A surface that mixes nonpolar and charged side chains poses a chemical problem: a binder must displace water from it without leaving buried charges unpaired. The target here, a DUF3846 domain-containing protein from Streptomyces, presented such a surface to a 124-residue nanobody. Every structure and binding outcome described below was computed rather than measured.

Target sequence: MPPITIASSDDHRFALIIQPTGAFRLLAWLPVSTPHHALCCDTARPVDLTTTLTLWIDQDAAAYGEKPNRAAHGLIQLYRPAPLPYVGNVVLTGTPDSDGTAAGLSRPQALALIDLYLDTATVGLMPRPRS

Starting nanobody: QWQLVESGGGLVQAGGSLRLSCTASGRTDSIGSAGWYRQTAGNEREWVAYIFDEEFPIYADSVKGRFTISRDNAKNTVYLQMNSLKPEDTAVYYCAALLDAGVFEANADNIDSWGQGTPVTVSS

The two are predicted to dock like this:
Amino acid sequence: MPPITIASSDDHRFALIIQPTGAFRLLAWLPVSTPHHALCCDTARPVDLTTTLTLWIDQDAAAYGEKPNRAAHGLIQLYRPAPLPYVGNVVLTGTPDSDGTAAGLSRPQALALIDLYLDTATVGLMPRPRS
Amino acid sequence: QWQLVESGGGLVQAGGSLRLSCTASGRTDSIGSAGWYRQTAGNEREWVAYIFDEEFPIYADSVKGRFTISRDNAKNTVYLQMNSLKPEDTAVYYCAALLDAGVFEANADNIDSWGQGTPVTVSS
């Protein structure tokens, strides 16, 4: 097991971005980090998934011709059923604080989200082995 | 493109341990992120373990608690410590490495360069 630093486990220093292709990136979430910068958009729209988890989307992504994010759809459905996937990249963070600033994910939250994403995306995106 | 060389495979009894190594060469850049994949005959390669940086590993459900991924950036090498091996772990193990430290690619079809792999056989 790799070394665990106390700061890493408690720091809420992560965000998760998922692309429509299925690739994902673990982002460093710093005090200056914002969802609209991570999405490269003018205004990021929050969608609360739980009291500690917020999804951010670019509300204009479809107008710019971005693809439906079927990769993230399975994960999002576990929290908030929707008939259609959101469009474009999606970013997952902690719930905004009292100032409206998007909080980072803790290390355990990020790991749990990656695990759930891989379970739902693998079933929905890749051919299954013969089983 | 790195040149990736996997080693450390072999025959082991169930319950045993092996340590795989993957050394990247052919570029001056350090590995950003890297992972291990495995393939049994007649199946697609499946993801096993991945490490974004030295402190953020992730594992497939089937190996959690038994396998540990680590890296040595000075040697540009990624390791997979495999403990409590089971016959179902029998496969050829491959590594992949990416420049971007934050990117994970689960779909082996999107990875375009692989080494020869290192066979692991776990006897019951």

Residues were numbered sequentially along each chain, not by an antibody scheme. Each variant was made from, and compared with, the best design so far, called the parent sequence.

## Variant 1: position 104

The binder's CDR3 was mutated from F to L at position 104. The starting design could not be placed reliably on the target, so its contacts were unknown. Predicted binding went down, and the mutation was dropped. The variant's placement was also uncertain, leaving no structural explanation.

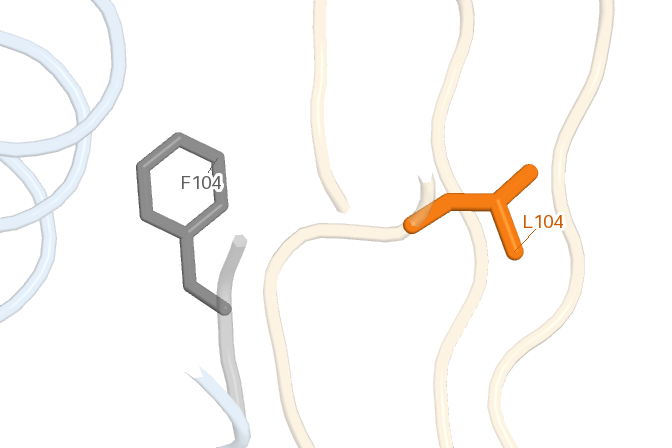
F to L at position 104, with the old binder overlaid on the new pose, the old side chain gray and the new orange; target residues, otherwise blue, were too distant to draw. Here and below, any dashes link polar atoms that lie close in one sampled model; the text counts only contacts that most of the models share.

## Variant 2: position 53

CDR2 was mutated from D to L at position 53, again with no known contacts. The predicted effect was strongly beneficial, and this variant became the parent sequence. The leucine held no consistent target contact, so direct packing did not explain the gain.

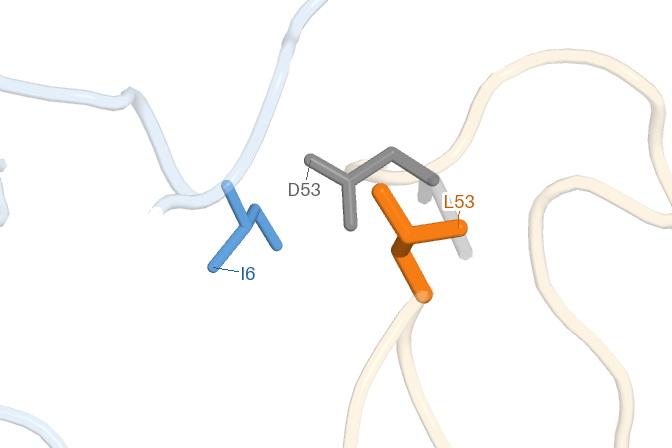
D to L at position 53, with target I6.

## Variant 3: position 55

E to D at position 55 shortened a CDR2 residue that made a backbone hydrogen bond to target R107. Binding was expected to increase, and the mutation was carried forward. That bond persisted, while the binder shifted and its F104 lost a backbone hydrogen bond with target F24. These changes did not account for the improvement.

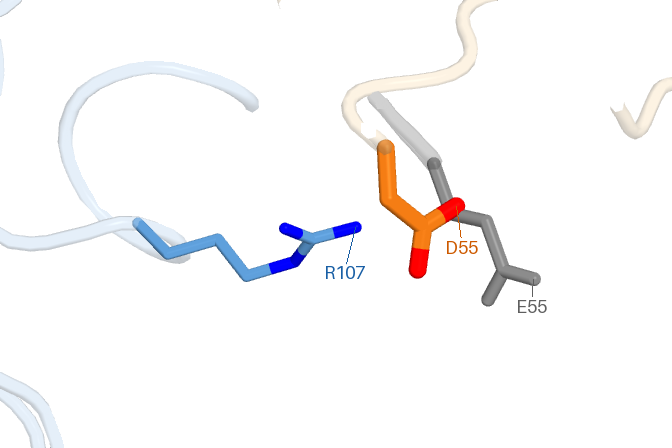
E to D at position 55, with target R107.

## Variant 4: position 58

I to E at position 58 replaced a CDR2 side chain resting against target I114. Predicted binding fell sharply, and the isoleucine stayed. In a shifted pose, the glutamate formed a salt bridge with target R107 and touched L111, but binder W47 left target L118 and binder F52 left target F24 and L26. The ion pair probably could not repay the lost nonpolar packing.

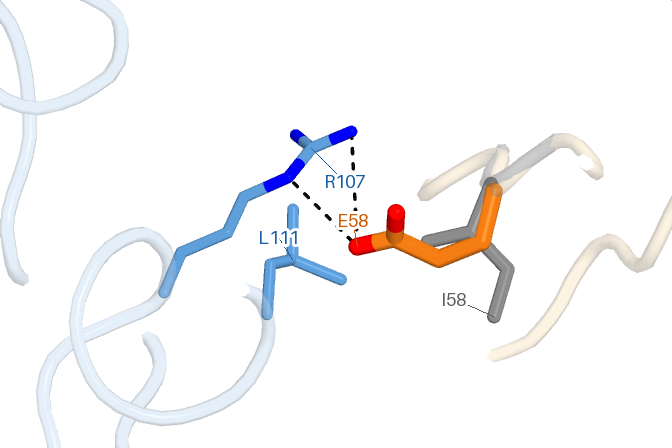
I to E at position 58, with target R107 and L111 and the old binder overlaid on the new pose.

## Variant 5: position 104

F to R at position 104 removed a ring that lay against target F24. The mutation was predicted to be detrimental and was discarded. The arginine found no lasting partner and the binder adopted a different pose, suggesting that the aromatic contact helped to position CDR3.

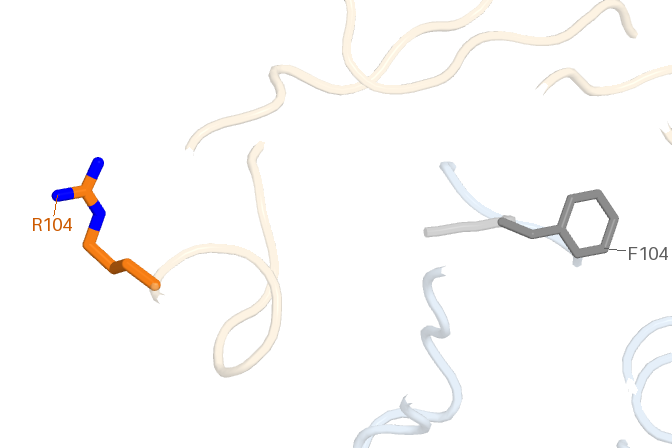
F to R at position 104, with the old binder overlaid on the new pose and no target residue near enough to draw.

## Variant 6: position 105

E to P at position 105 altered a CDR3 residue with no stable target contact. Binding was expected to rise, and the proline joined the parent sequence. It only grazed target A23, but the pose shifted: binder F104 regained its backbone bond with target F24, and binder A106 settled against target T21 and A23. Proline restricts backbone rotation and may have held the loop alongside the target strand.

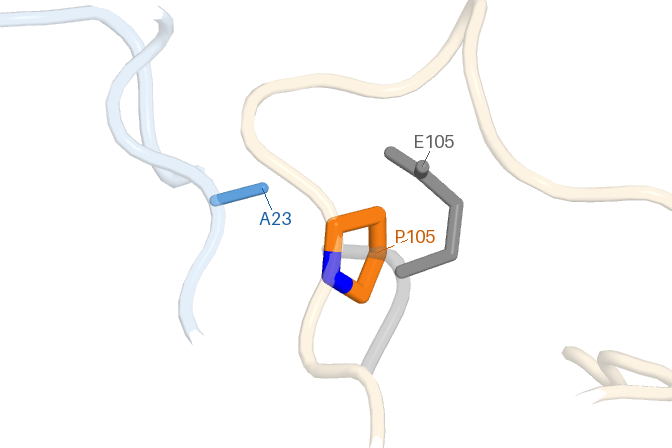
E to P at position 105, with target A23.

## Variant 7: positions 56 and 106

F to L at position 56 was combined with A to I at position 106. The phenylalanine, in CDR2, had sat among target F14, L26, R107, A110, L111 and I114. The alanine had touched target T21 and A23 and shared a backbone hydrogen bond with L125. Predicted binding dropped steeply, and neither mutation was kept.

The leucine reached only target F14, L26 and L111, and the isoleucine only A23. Binder V103 lost target R25, although binder D55 gained a salt bridge with target R107. Poorer fit at either mutated position could have been responsible.

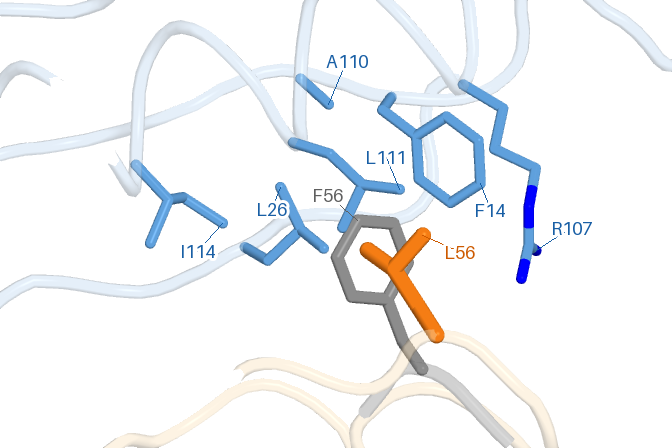
F to L at position 56, with target F14, L26, R107, A110, L111 and I114.

## Variant 8: positions 53 and 104

L to I at position 53 accompanied F to L at position 104. By this stage binder L53 contacted target F14 and L26, while binder F104 engaged target F24 through both packing and backbone bonding. The computed effect was severely detrimental, and the pair was rejected. No reliable pose remained. Leucine at 104 had already fared worse alone, but its share here could not be separated.

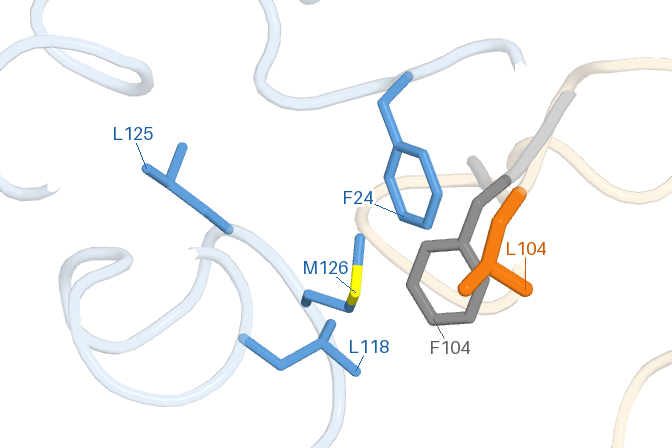
F to L at position 104, with target F24, L118, L125 and M126.

## Variant 9: position 53

L to K at position 53 put a charge in place of the leucine touching target F14 and L26. Binding was expected to stay about level, and the parent sequence was retained. The lysine made no persistent contact, which suggested that the leucine's packing contributed little.

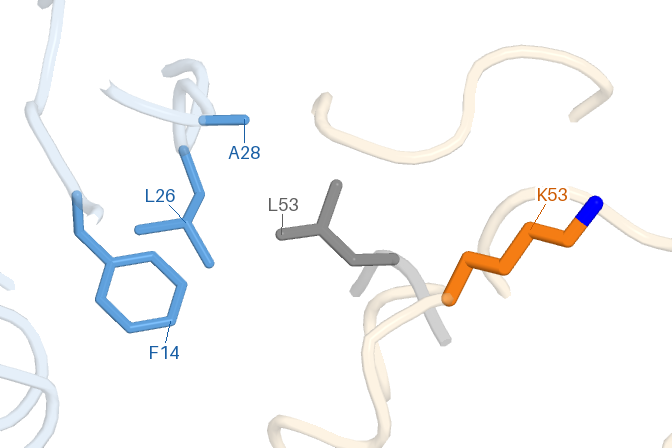
L to K at position 53, with target F14, L26 and A28.

## Variant 10: position 52

F to I at position 52 replaced a CDR2 ring spanning target F24 and L26. Predicted binding was far lower, and the phenylalanine stayed. The isoleucine kept only L26, while binder D55 gained a salt bridge with target R107. The shorter, branched side chain apparently could not cover the same nonpolar patch.

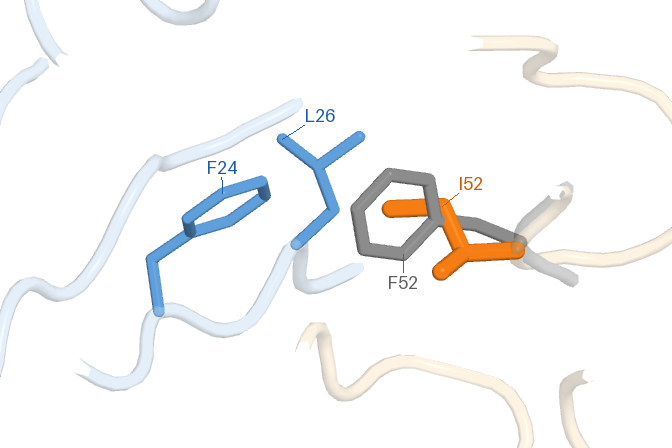
F to I at position 52, with target F24 and L26.

## Variant 11: position 100

D to L at position 100 removed a CDR3 carboxylate that formed a salt bridge with target R25. The prediction was unfavorable, and the mutation was dropped. The leucine merely brushed R25. Binder A101 gained a backbone hydrogen bond to that arginine, but this seemingly did not replace the charge pairing.

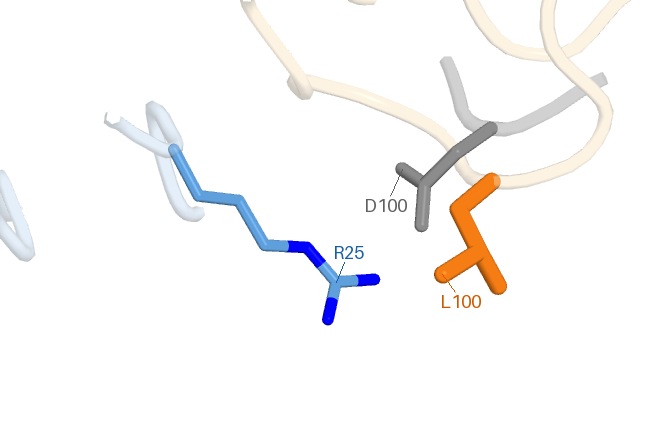
D to L at position 100, with target R25.

## Variant 12: position 56

F to E at position 56 replaced the ring lodged between target strand residues F14 and L26 and helix residues R107, A110, L111 and I114. Binding was expected to decrease greatly, and the parent sequence stood.

The glutamate formed a salt bridge with target R107 and packed only against L111. Binder L53 lost target F14 and binder D55 lost its bond to target R107, while binder F52 and I58 gained target I114 and L118, respectively. As at position 58, an ion pair appeared to be a poor substitute for hydrophobic burial.

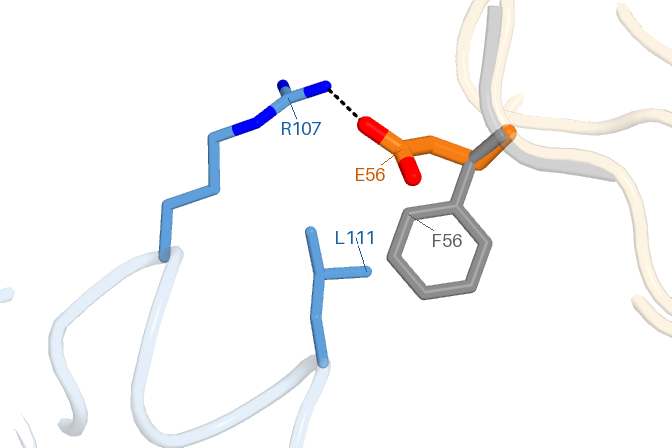
F to E at position 56, with target R107 and L111 and the old binder overlaid on the new pose.

## Variant 13: positions 53 and 108

L to P at position 53 was paired with A to L at position 108. The old leucine had contacted target F14 and L26, and the CDR3 alanine had scarcely reached target M126. Predicted binding went up, and both mutations entered the parent sequence.

The proline had no regular target contact, whereas binder L108 lay against target P129. Binder E54 and A101 gained backbone hydrogen bonds to target R107 and R25, respectively. Added packing, a stiffer CDR2 or both may have helped.

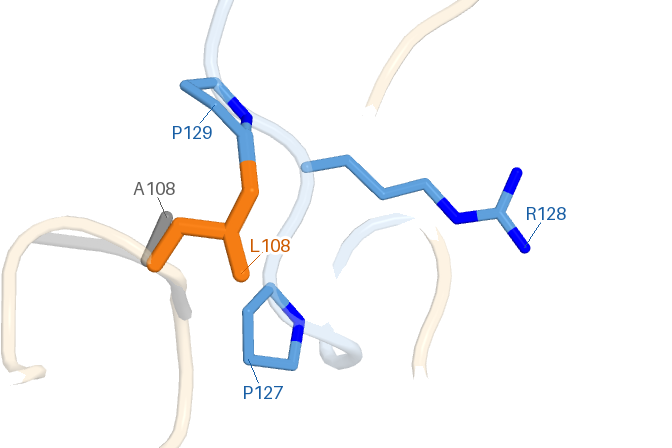
A to L at position 108, with target P127, R128 and P129.

## Variant 14: positions 56 and 106

F to L at position 56 came with A to T at position 106. The ring had occupied its pocket between the target's strands and helix, and the alanine had touched target T21, G22 and A23. The pair was predicted to be highly detrimental and was discarded. The threonine preserved the alanine's contacts, but the leucine lost target A110 and I114. An underfilled pocket was plausible, although neither mutation was tested alone.

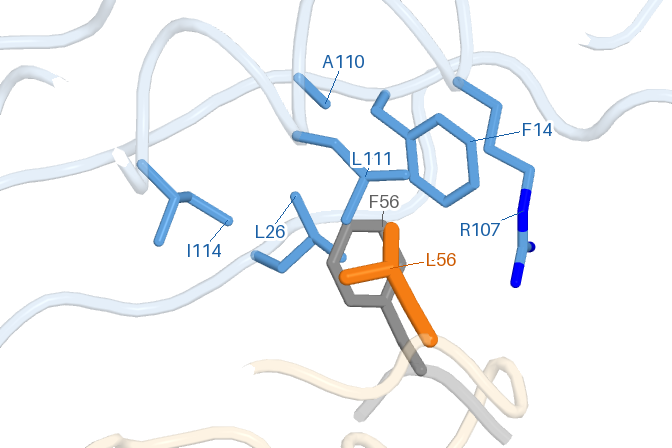
F to L at position 56, with target F14, L26, R107, A110, L111 and I114.

## Variant 15: positions 103 and 106

V to Y at position 103 and A to Y at position 106 enlarged CDR3 residues that had contacted target R25 and target T21 to A23, respectively. Much weaker binding was expected, and neither was retained.

Binder Y103 spread over target I17, Q19, A23, F24 and R25, while binder Y106 kept only target G22. Binder D100 lost its salt bridge with target R25, and binder G102 its backbone bond with target L26. The added bulk may have pried the loop from the strand.

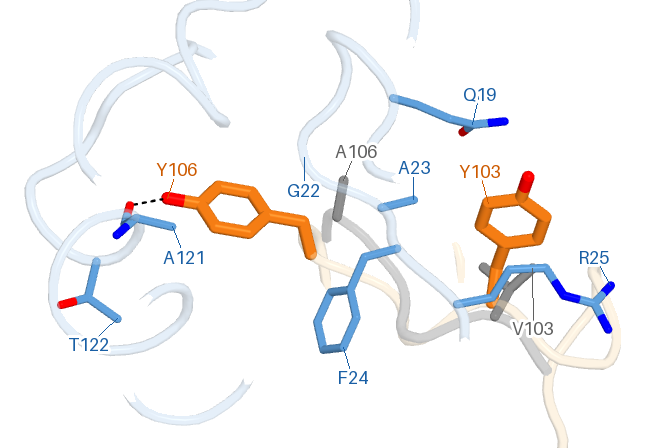
V to Y at position 103 and A to Y at position 106, with target Q19, G22 to R25, A121 and T122.

## Variant 16: position 52

F to L at position 52 exchanged the ring covering target F24 and L26 for an aliphatic side chain. Predicted binding fell far below that of the parent sequence, which was kept. The leucine retained only F24, the pose shifted, and binder framework residue Y37 met target L125. Like isoleucine, leucine seemed unable to span the patch.

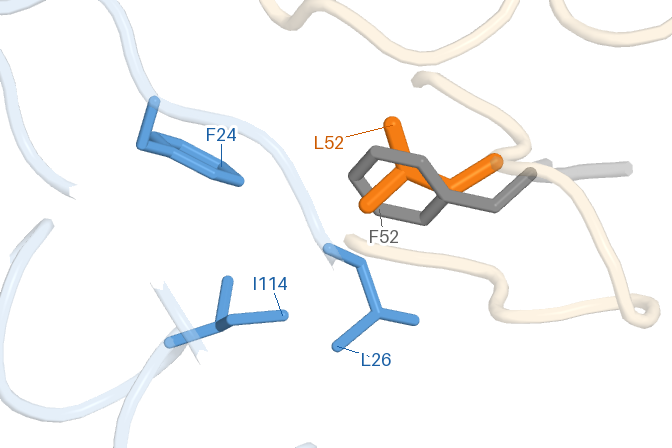
F to L at position 52, with target F24, L26 and I114.

## Variant 17: positions 59 and 106

Y to E at position 59 was combined with A to Y at position 106. The CDR2 tyrosine had lightly touched target D115, and the alanine had rested on target T21 to A23. The computed effect was strongly unfavorable, and both mutations were dropped.

The glutamate had no stable contact, while binder Y106 kept the alanine's partners and added target G124. The contacts did not explain the loss, though repulsion from target D115 or crowding at binder position 106 was possible.

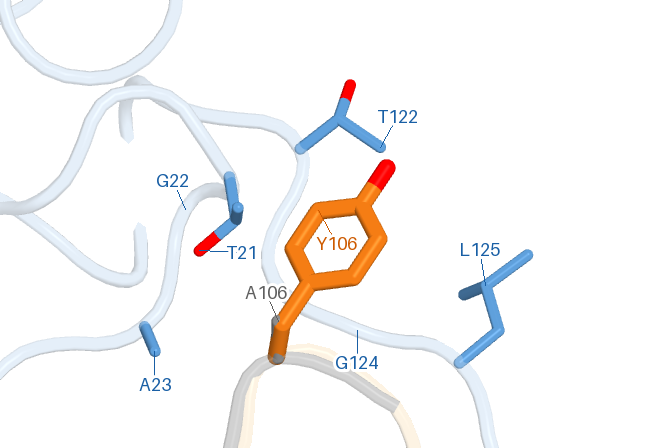
A to Y at position 106, with target T21, G22, A23, T122, G124 and L125.

## The best design and its interface

Variant 13 was the best overall, with far better predicted binding than the start. It carried D to P at position 53 (by way of L), E to D at position 55, E to P at position 105 and A to L at position 108.

Final sequence: QWQLVESGGGLVQAGGSLRLSCTASGRTDSIGSAGWYRQTAGNEREWVAYIFPEDFPIYADSVKGRFTISRDNAKNTVYLQMNSLKPEDTAVYYCAALLDAGVFPANLDNIDSWGQGTPVTVSS

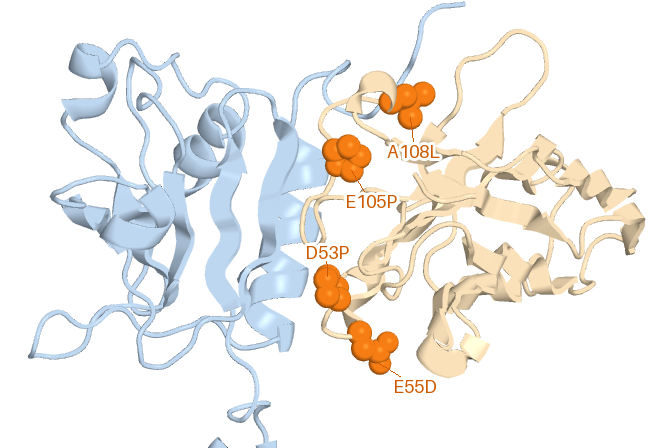
The final complex, with the target pale blue, the binder pale orange and side chains differing from the start as orange spheres.

The predictions favored a hydrophobic center in CDR2: aromatic F52 across target F24 and L26, aromatic F56 between the target's strands and helix, and nonpolar I58 against target I114. In CDR3, they favored backbone pairing of G102 and F104 with target L26 and F24, a ring at position 104, and an acid at position 100 facing target R25. Aspartate at binder position 55 and proline at 105 were preferred to glutamate, while proline at 53 and leucine at 108 were supported only as a pair.

The modelled framework added contacts that no mutation tested directly: binder W47 against target L118, and salt bridges from binder E44 and K64 to target R130 and D115, respectively.

The predictions disfavored aspartate at binder position 53, aliphatic replacements for the interface phenylalanines, and charges at 56, 58 or 104, even where a salt bridge resulted. Enlarging binder V103 or A106 also fared poorly, though always alongside another mutation, so compact side chains remained the safer choice along the target strand.